# A nanobody against a Pseudanabaena HEAT repeat protein

The target is a HEAT repeat domain-containing protein from an unclassified Pseudanabaena, and the sequence used here may be a single domain of it.

Target sequence: MNYSETLLKLCILGLKGDDPVVQQSAISNLGQLANTPYADSALEIILEVANSKKVTVRVQVASALRNFEDPRVESALVKLRNDSDYRVVAATLEWLT

The binder is a nanobody (VHH) of 126 residues, numbered sequentially along its chain rather than by an antibody scheme.

Starting design: QVQLQESGGGLVQAGGSLRLSCAASGGTFSTKVMAWFRQAPGKAREFAAGISSNGGSTDYEDSVKGRFTISRDNAKNTMYLQMNSLKPEDTAVYYCAASPYIPGATFDEEELYLYWGKGTQVTVSS

Structure prediction before any mutation:
Amino acid sequence: MNYSETLLKLCILGLKGDDPVVQQSAISNLGQLANTPYADSALEIILEVANSKKVTVRVQVASALRNFEDPRVESALVKLRNDSDYRVVAATLEWLT
Amino acid sequence: QVQLQESGGGLVQAGGSLRLSCAASGGTFSTKVMAWFRQAPGKAREFAAGISSNGGSTDYEDSVKGRFTISRDNAKNTMYLQMNSLKPEDTAVYYCAASPYIPGATFDEEELYLYWGKGTQVTVSS
């Protein structure tokens, strides 16, 4: 089992829990898989948690998406830019620098 | 988020048949690897059957091969488990599970299944 596969498994375990700090860390680490054979798997998970009721998760999703070069990123960012919470919107704007 | 709901469990005599269904909502079903796991009383949960996202590849735990058939209908967002020739040892709670496709993973890797149903009871009487 290689490092990237182990990291993906740990991210999945972290997302199964209910601790927002662990969930944010899991999403950040999924972003680190963008240049690995697990990039498509990581991105799919990020996109599915993008609709979380937890603002902290949606903020971290906006940040992690910047690591990926994939057509699905653009459509996800459009939704997050229109988020009801200003912190989520602000996270998408950090993308512009 | 994907939500999974099992149905079709119940009481059946040995040698009988049941068909379980797993309905998915709230996410994308057609991209997911799907599986059935089962947990007999007093035992750990174990893999029973798995199916690839397009239905082209399946796998089964040895004790159910030839008796159980996993299938899916992506148009209906539903996975099925046809269980024939049921035995008392098939008595368990059956869980539907879903995972994104992960290169190199096998269907029986329980830790990779992010989404789970609440389970349906199957009881096979002698």

The site on the target is largely helical. One stretch presents Glu5, Leu8, Lys9, Ile12, Leu13, Leu15 and Lys16, and another presents Ser41, Glu44, Ile45, Glu48 and Val49, while Pro37, Tyr38 and Asn51 lie in loops. The nanobody approaches through its CDR1 and CDR3 loops, and each step alters the running best, the most favorable design up to that point. All structures and binding outcomes described here come from computation, not experiment.

1. Two CDR3 substitutions come together, Pro100 to Val and Leu114 to Met. Pro100 rests against the target's Glu44 and Ile45, and Leu114 against its Leu15 and Lys16. For this binder, the pair is predicted to help binding, and both are carried forward. Val100 keeps the proline's partners, Met114 only grazes Ile12, Ile45 and Glu48, and the binder's Lys32 loses its salt bridge to Glu44. These contacts do not explain the gain, and neither substitution can be credited alone.

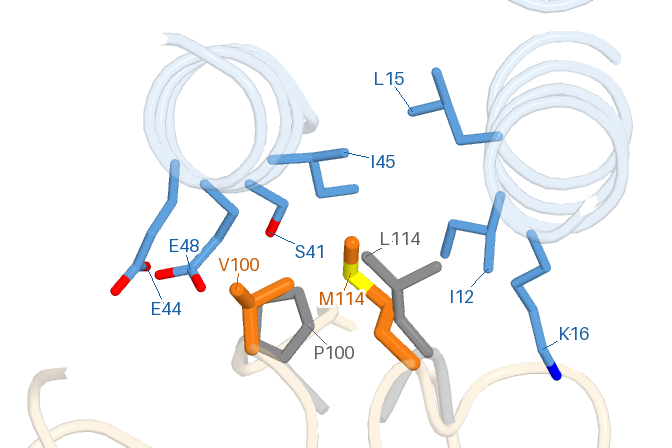
Pro100 to Val and Leu114 to Met near target residues including Ile12, Leu15, Lys16, Glu44 and Ile45, with old side chains gray, new ones orange and the target's residues blue. Only one of the repeated predictions is pictured each time, with dashes for its possible hydrogen bonds; the description keeps to bonds found in a majority of the models.

2. Val100, which lies against the target's Glu44 and Ile45, changes to Ile. Predicted affinity decreases relative to the running best, so valine stays. Ile100 retains both partners and also reaches Ser41 and Glu48. Touching more of the target is not necessarily an advantage, and the extra methylene may crowd a place where the loop already sits close to the helix.

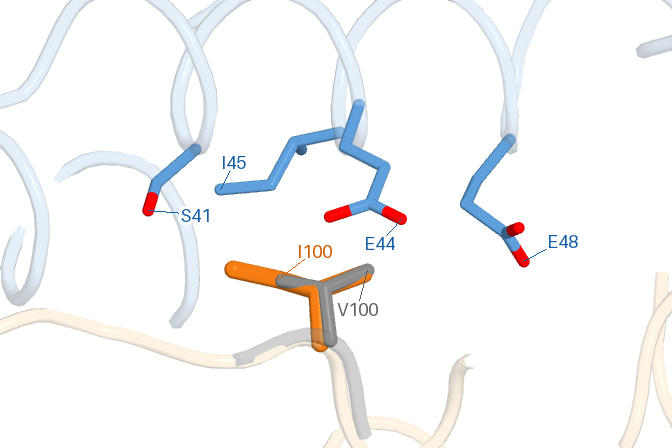
Val100 to Ile beside the target's Ser41, Glu44, Ile45 and Glu48.

3. Lys32 in CDR1, which forms a salt bridge with the target's Glu48, changes to Leu. With this variant, the binder is expected to hold the target much more loosely, and lysine is retained. Leu32 finds no lasting partner, and the binder's Tyr115 stops packing against Glu48. A shorter, uncharged side chain cannot pair with the carboxylate, which probably accounts for much of the loss.

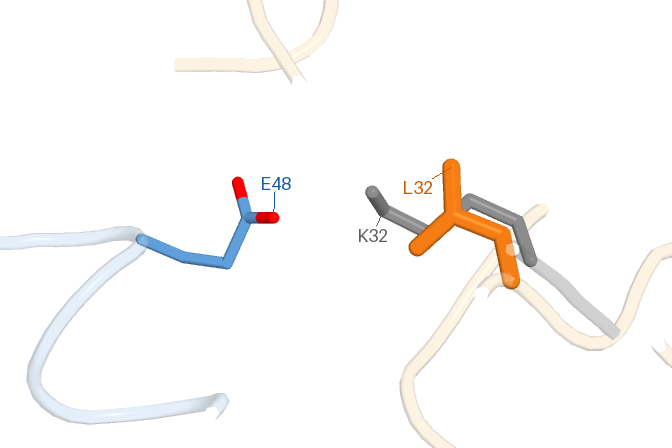
Lys32 to Leu, with the target's Glu48.

4. Tyr115 in CDR3 changes to Phe. The tyrosine both lies against the target's Glu48 and hydrogen-bonds to it. The substitution helps predicted binding and joins the running best. Phe115 keeps the packing without the hydrogen bond. Elsewhere in the binder, the Val2 backbone now bonds to Glu48, and Lys32 settles against Glu48 and recovers its salt bridge to Glu44. Removing the hydroxyl may free Glu48 to engage these other partners.

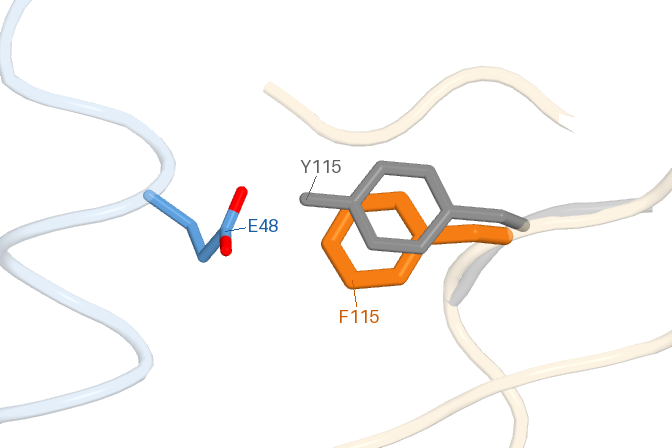
Tyr115 to Phe beside the target's Glu48.

5. Pro103 in CDR3, which sits against the target's Tyr38, changes to Asp. Computed affinity falls far below that of the running best, and the proline stays. Asp103 only brushes Glu5 and Tyr38. Proline offers an aromatic ring a nonpolar surface and also stiffens the loop. Aspartate likely forfeits both benefits while bringing negative charge near Glu5.

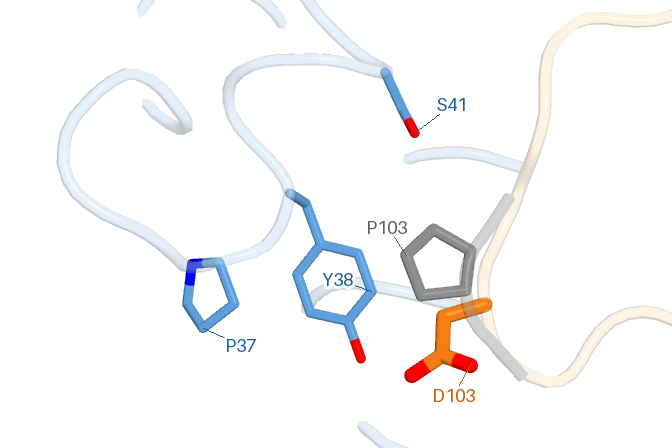
Pro103 to Asp near the target's Pro37, Tyr38 and Ser41.

6. Glu111 in CDR3, whose backbone hydrogen-bonds to the target's Lys16, changes to Gln. The resulting binder is predicted to bind far more loosely and is set aside. Gln111 has no persistent contact, and the pose shifts. The binder's Tyr101 loses its backbone bond to Ser41, Ile102 leaves Leu8, and Pro103 leaves Tyr38. Glutamine could make the same backbone bond, so the cause is probably indirect: the negative charge may help position the loop near Lys16.

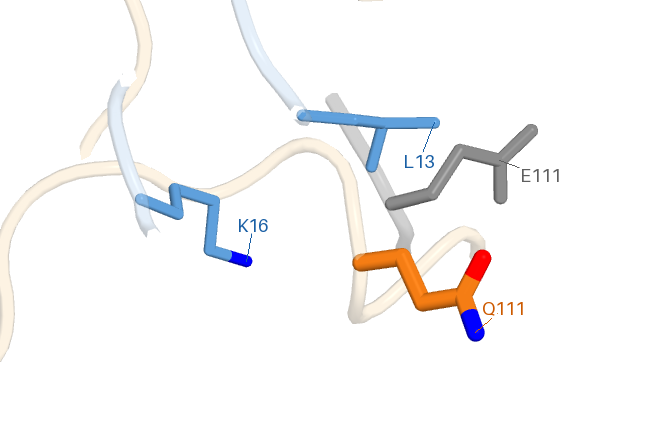
Glu111 to Gln near the target's Leu13 and Lys16.

7. Ala105, a CDR3 residue with no regular target contact, changes to Ser. For this binder, the substitution is computed to be about neutral, and it is not kept. Ser105 comes lightly against the target's Glu5 and Lys9. The position appears peripheral enough for a small polar group to make little difference.

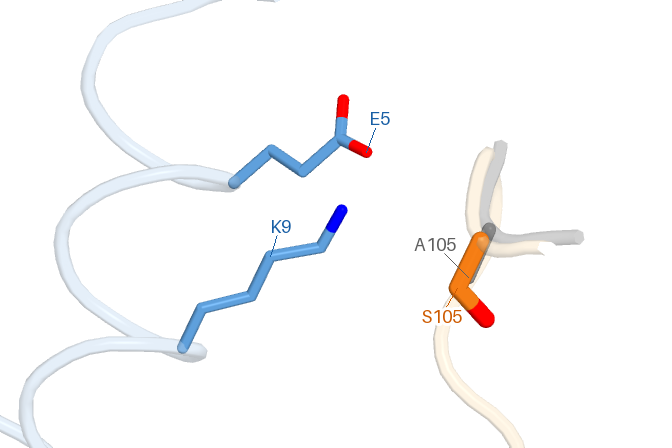
Ala105 to Ser near the target's Glu5 and Lys9.

8. Thr28 to Asn in CDR1 is combined with Ile102 to Ala in CDR3. Thr28 skims the target's Glu48, while Ile102 packs against its Leu8. Predicted affinity drops sharply relative to the running best, and neither substitution is kept. Asn28 makes only glancing contact with Glu44, as does Ala102 with Glu5. Losing the hydrophobic contact with Leu8 is a plausible cause, although the two effects cannot be separated.

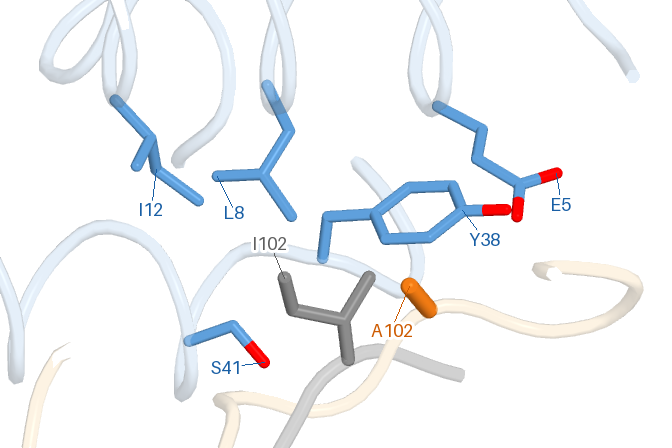
Ile102 to Ala among the target's Glu5, Leu8, Ile12, Tyr38 and Ser41.

9. Ser99 in CDR3, which makes no sustained contact with the target, changes to Arg. Once this variant is adopted, the binder is expected to bind more tightly, and it becomes the running best. Arg99 makes no sustained contact either, but the binder's Met114 now packs against the target's Lys16. The arginine may influence the shape of the loop or offset its several acidic residues, though the contacts leave the mechanism open.

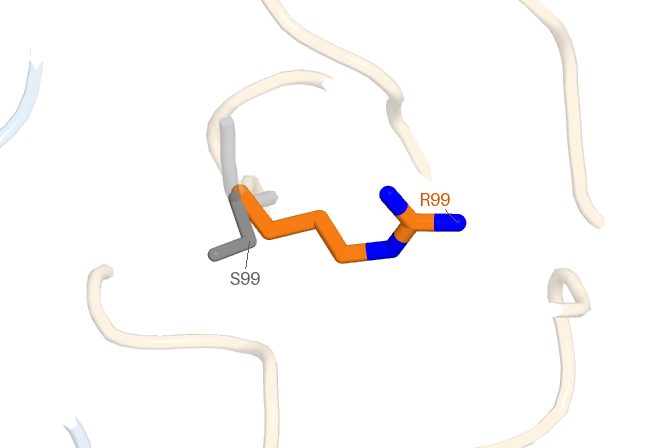
Ser99 to Arg, with no target residue close enough to be drawn.

10. Gly27 in CDR1, in slight contact with the target's Glu48, changes to Asp. The substitution is roughly neutral for predicted binding, so glycine remains. Asp27 does not engage the target. Glu48 loses its packing with the binder's Gln1 and its bonds to the backbones of Val2 and Thr28, but gains a different hydrogen bond from Thr28. This edge of the interface seems able to rearrange at little cost.

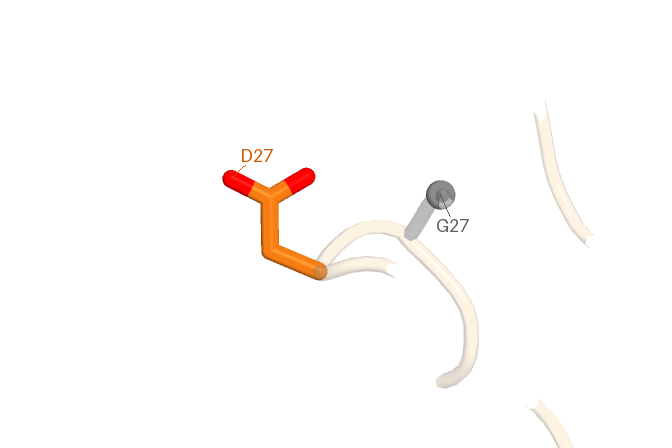
Gly27 to Asp, with the old binder laid onto the new pose and no target residue near enough to be drawn.

11. Ile102 to Gly and Phe115 to Ile are made together in CDR3. Ile102 now lies against the target's Leu8 and Tyr38, and Phe115 against its Glu48. Modelled affinity is greatly reduced relative to the running best, and both are discarded. Gly102 merely grazes Ser41, and Ile115 hardly meets Glu48. The binder's Leu112 gains contact with Ile12, but Gln1, Val2 and Thr28 lose their interactions with Glu48. Both substitutions remove packing surface, so either or both could be responsible.

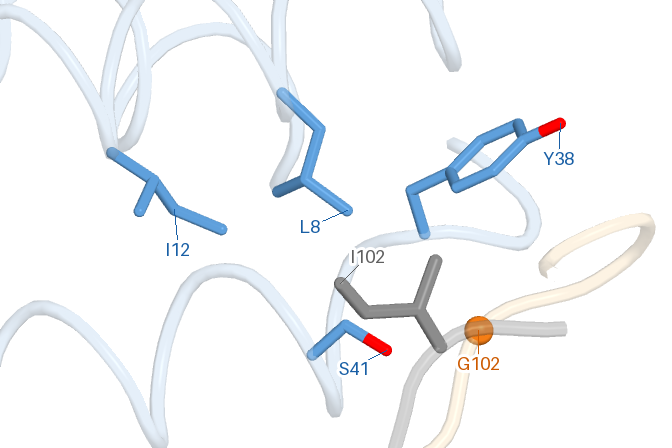
Ile102 to Gly among the target's Leu8, Ile12, Tyr38 and Ser41.

12. Leu112 in CDR3, which rests on the target's Lys9, changes to Val. The variant is predicted to bind about as before and is not carried forward. Val112 meets both Lys9 and Ile12, and the binder's Gln1 adds a hydrogen bond to Glu48, backbone to backbone. Either aliphatic side chain seems adequate to cover the hydrocarbon part of the lysine.

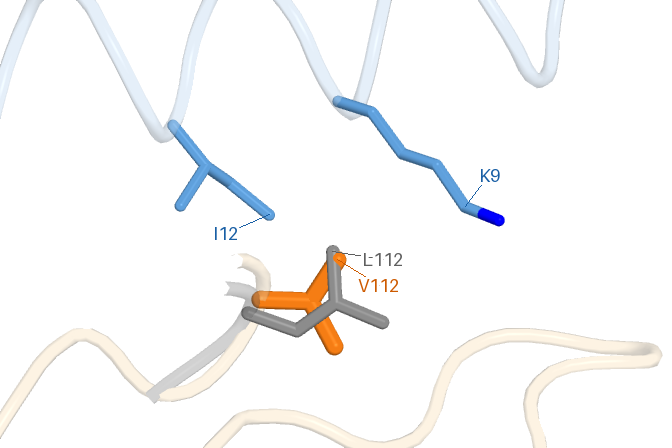
Leu112 to Val beside the target's Lys9 and Ile12.

13. Glu109 in CDR3, salt-bridged to the target's Lys9, changes to Arg. For this binder, the charge reversal is computed to be about neutral, and glutamate is retained. Arg109 places positive charge close to Lys9. The binder's Met114 loses its packing against Lys16, while Gln1 gains a bond between its backbone and that of Glu48. The original salt bridge may contribute little, as is common when flexible charged side chains are exposed to water.

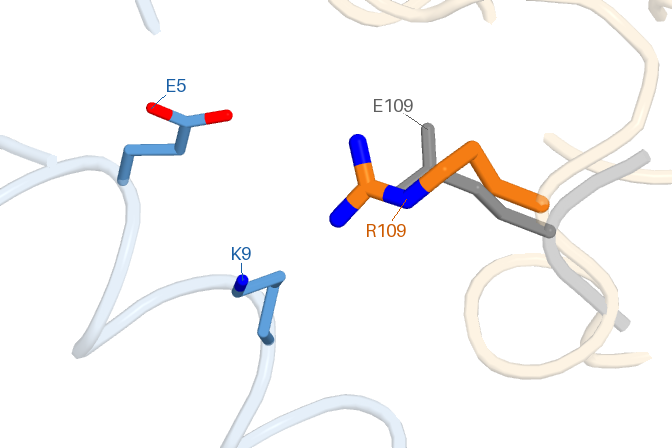
Glu109 to Arg near the target's Glu5 and Lys9.

14. Ile102, in contact with the target's Leu8 and Tyr38, changes to Arg with no other substitution. Predicted affinity falls far below that of the running best, so isoleucine stays. The variant's placement on the target is too uncertain for new contacts to be described. A long, charged side chain probably suits this nonpolar patch poorly. Together with the alanine and glycine variants, this suggests a need for hydrophobic bulk here.

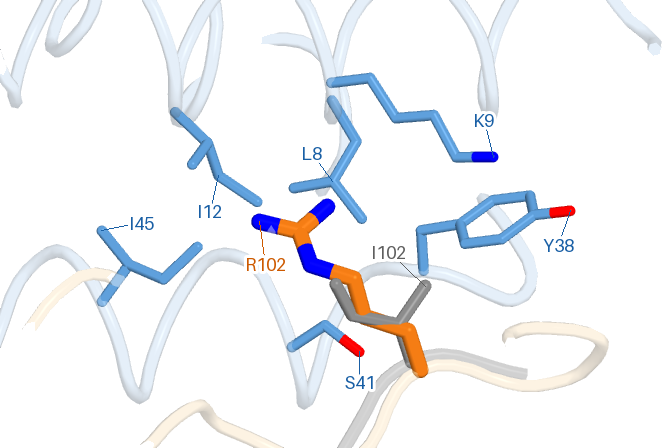
Ile102 to Arg, with the variant laid onto the earlier design's pose near target residues including Leu8, Lys9, Ile12 and Tyr38.

15. Thr31 in CDR1, hydrogen-bonded to the target's Glu44, changes to Ser. The binder is expected to hold the target much as before, and threonine remains. Ser31 preserves the hydrogen bond. Both residues carry a hydroxyl, and the methyl group of threonine appears dispensable.

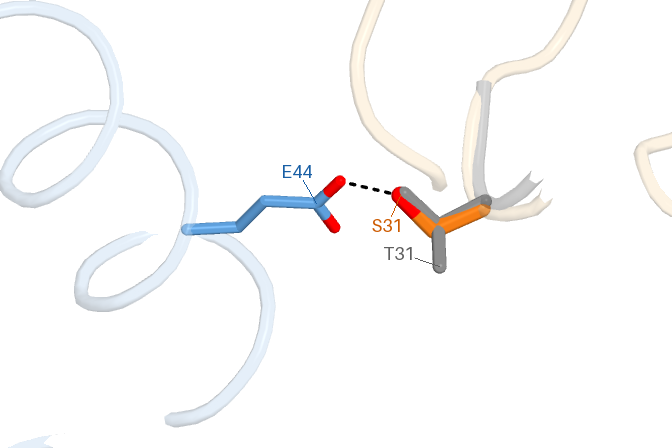
Thr31 to Ser beside the target's Glu44.

16. Val100 to Ile is tried again, now with Phe115 and Arg99 in place and the valine lying against the target's Ser41, Glu44 and Ile45. The substitution hinders predicted binding, and valine is kept. Ile100 has the same partners, while the backbones of the binder's Val2 and Thr28 lose their bonds to Glu48. As in step 2, the larger side chain may disturb an already close fit.

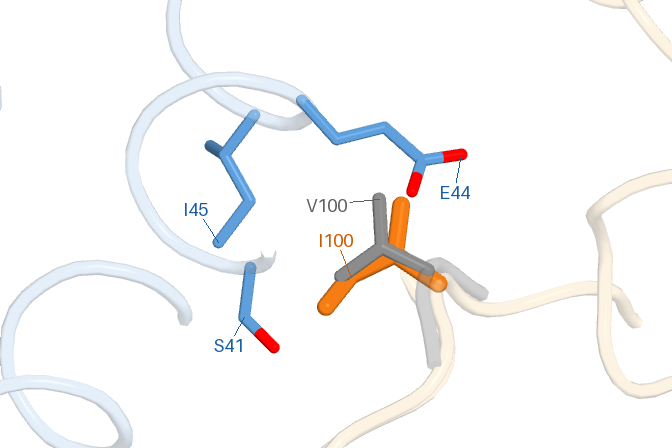
Val100 to Ile against the target's Ser41, Glu44 and Ile45.

The best design overall is the one reached in step 9, carrying Ser99 to Arg, Pro100 to Val, Leu114 to Met and Tyr115 to Phe. It is predicted to bind far better than the starting design, and its interface is modelled with confidence.

Final design: QVQLQESGGGLVQAGGSLRLSCAASGGTFSTKVMAWFRQAPGKAREFAAGISSNGGSTDYEDSVKGRFTISRDNAKNTMYLQMNSLKPEDTAVYYCAARVYIPGATFDEEELYMFWGKGTQVTVSS

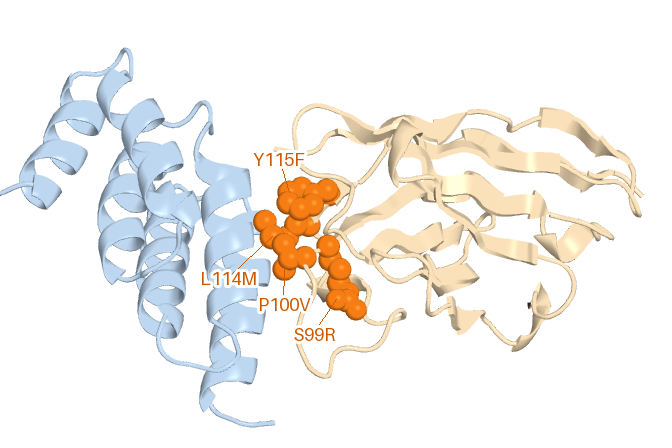
The whole final complex, with the target pale blue, the binder pale orange and the side chains that differ from the start as orange spheres.

Against this target, the predictions favor a binder that meets the acidic Glu44 and Glu48 with lysine at position 32, a hydroxyl at 31, and phenylalanine rather than tyrosine at 115. They favor nonpolar packing from CDR3: isoleucine at 102 against the target's Leu8 and Tyr38, proline at 103 against Tyr38, and a compact valine at 100 against Ser41, Glu44 and Ile45. Methionine at 114 covers the target's Ile12, Leu15, Lys16 and Ile45, though it was tested only together with Val100. Glutamate at 111 and arginine at 99 are also preferred, probably for indirect reasons, and the backbones of Tyr101, Glu111 and Tyr113 supply hydrogen bonds to the target's Ser41 and Lys16.

Binder positions 27, 105, 109 and 112 tolerate the substitutions tried. The predictions argue against removing the charge at 32 or 111, placing aspartate at 103, or enlarging the valine at 100. They also disfavor arginine at 102 and, on the weaker evidence of paired substitutions, very small residues there.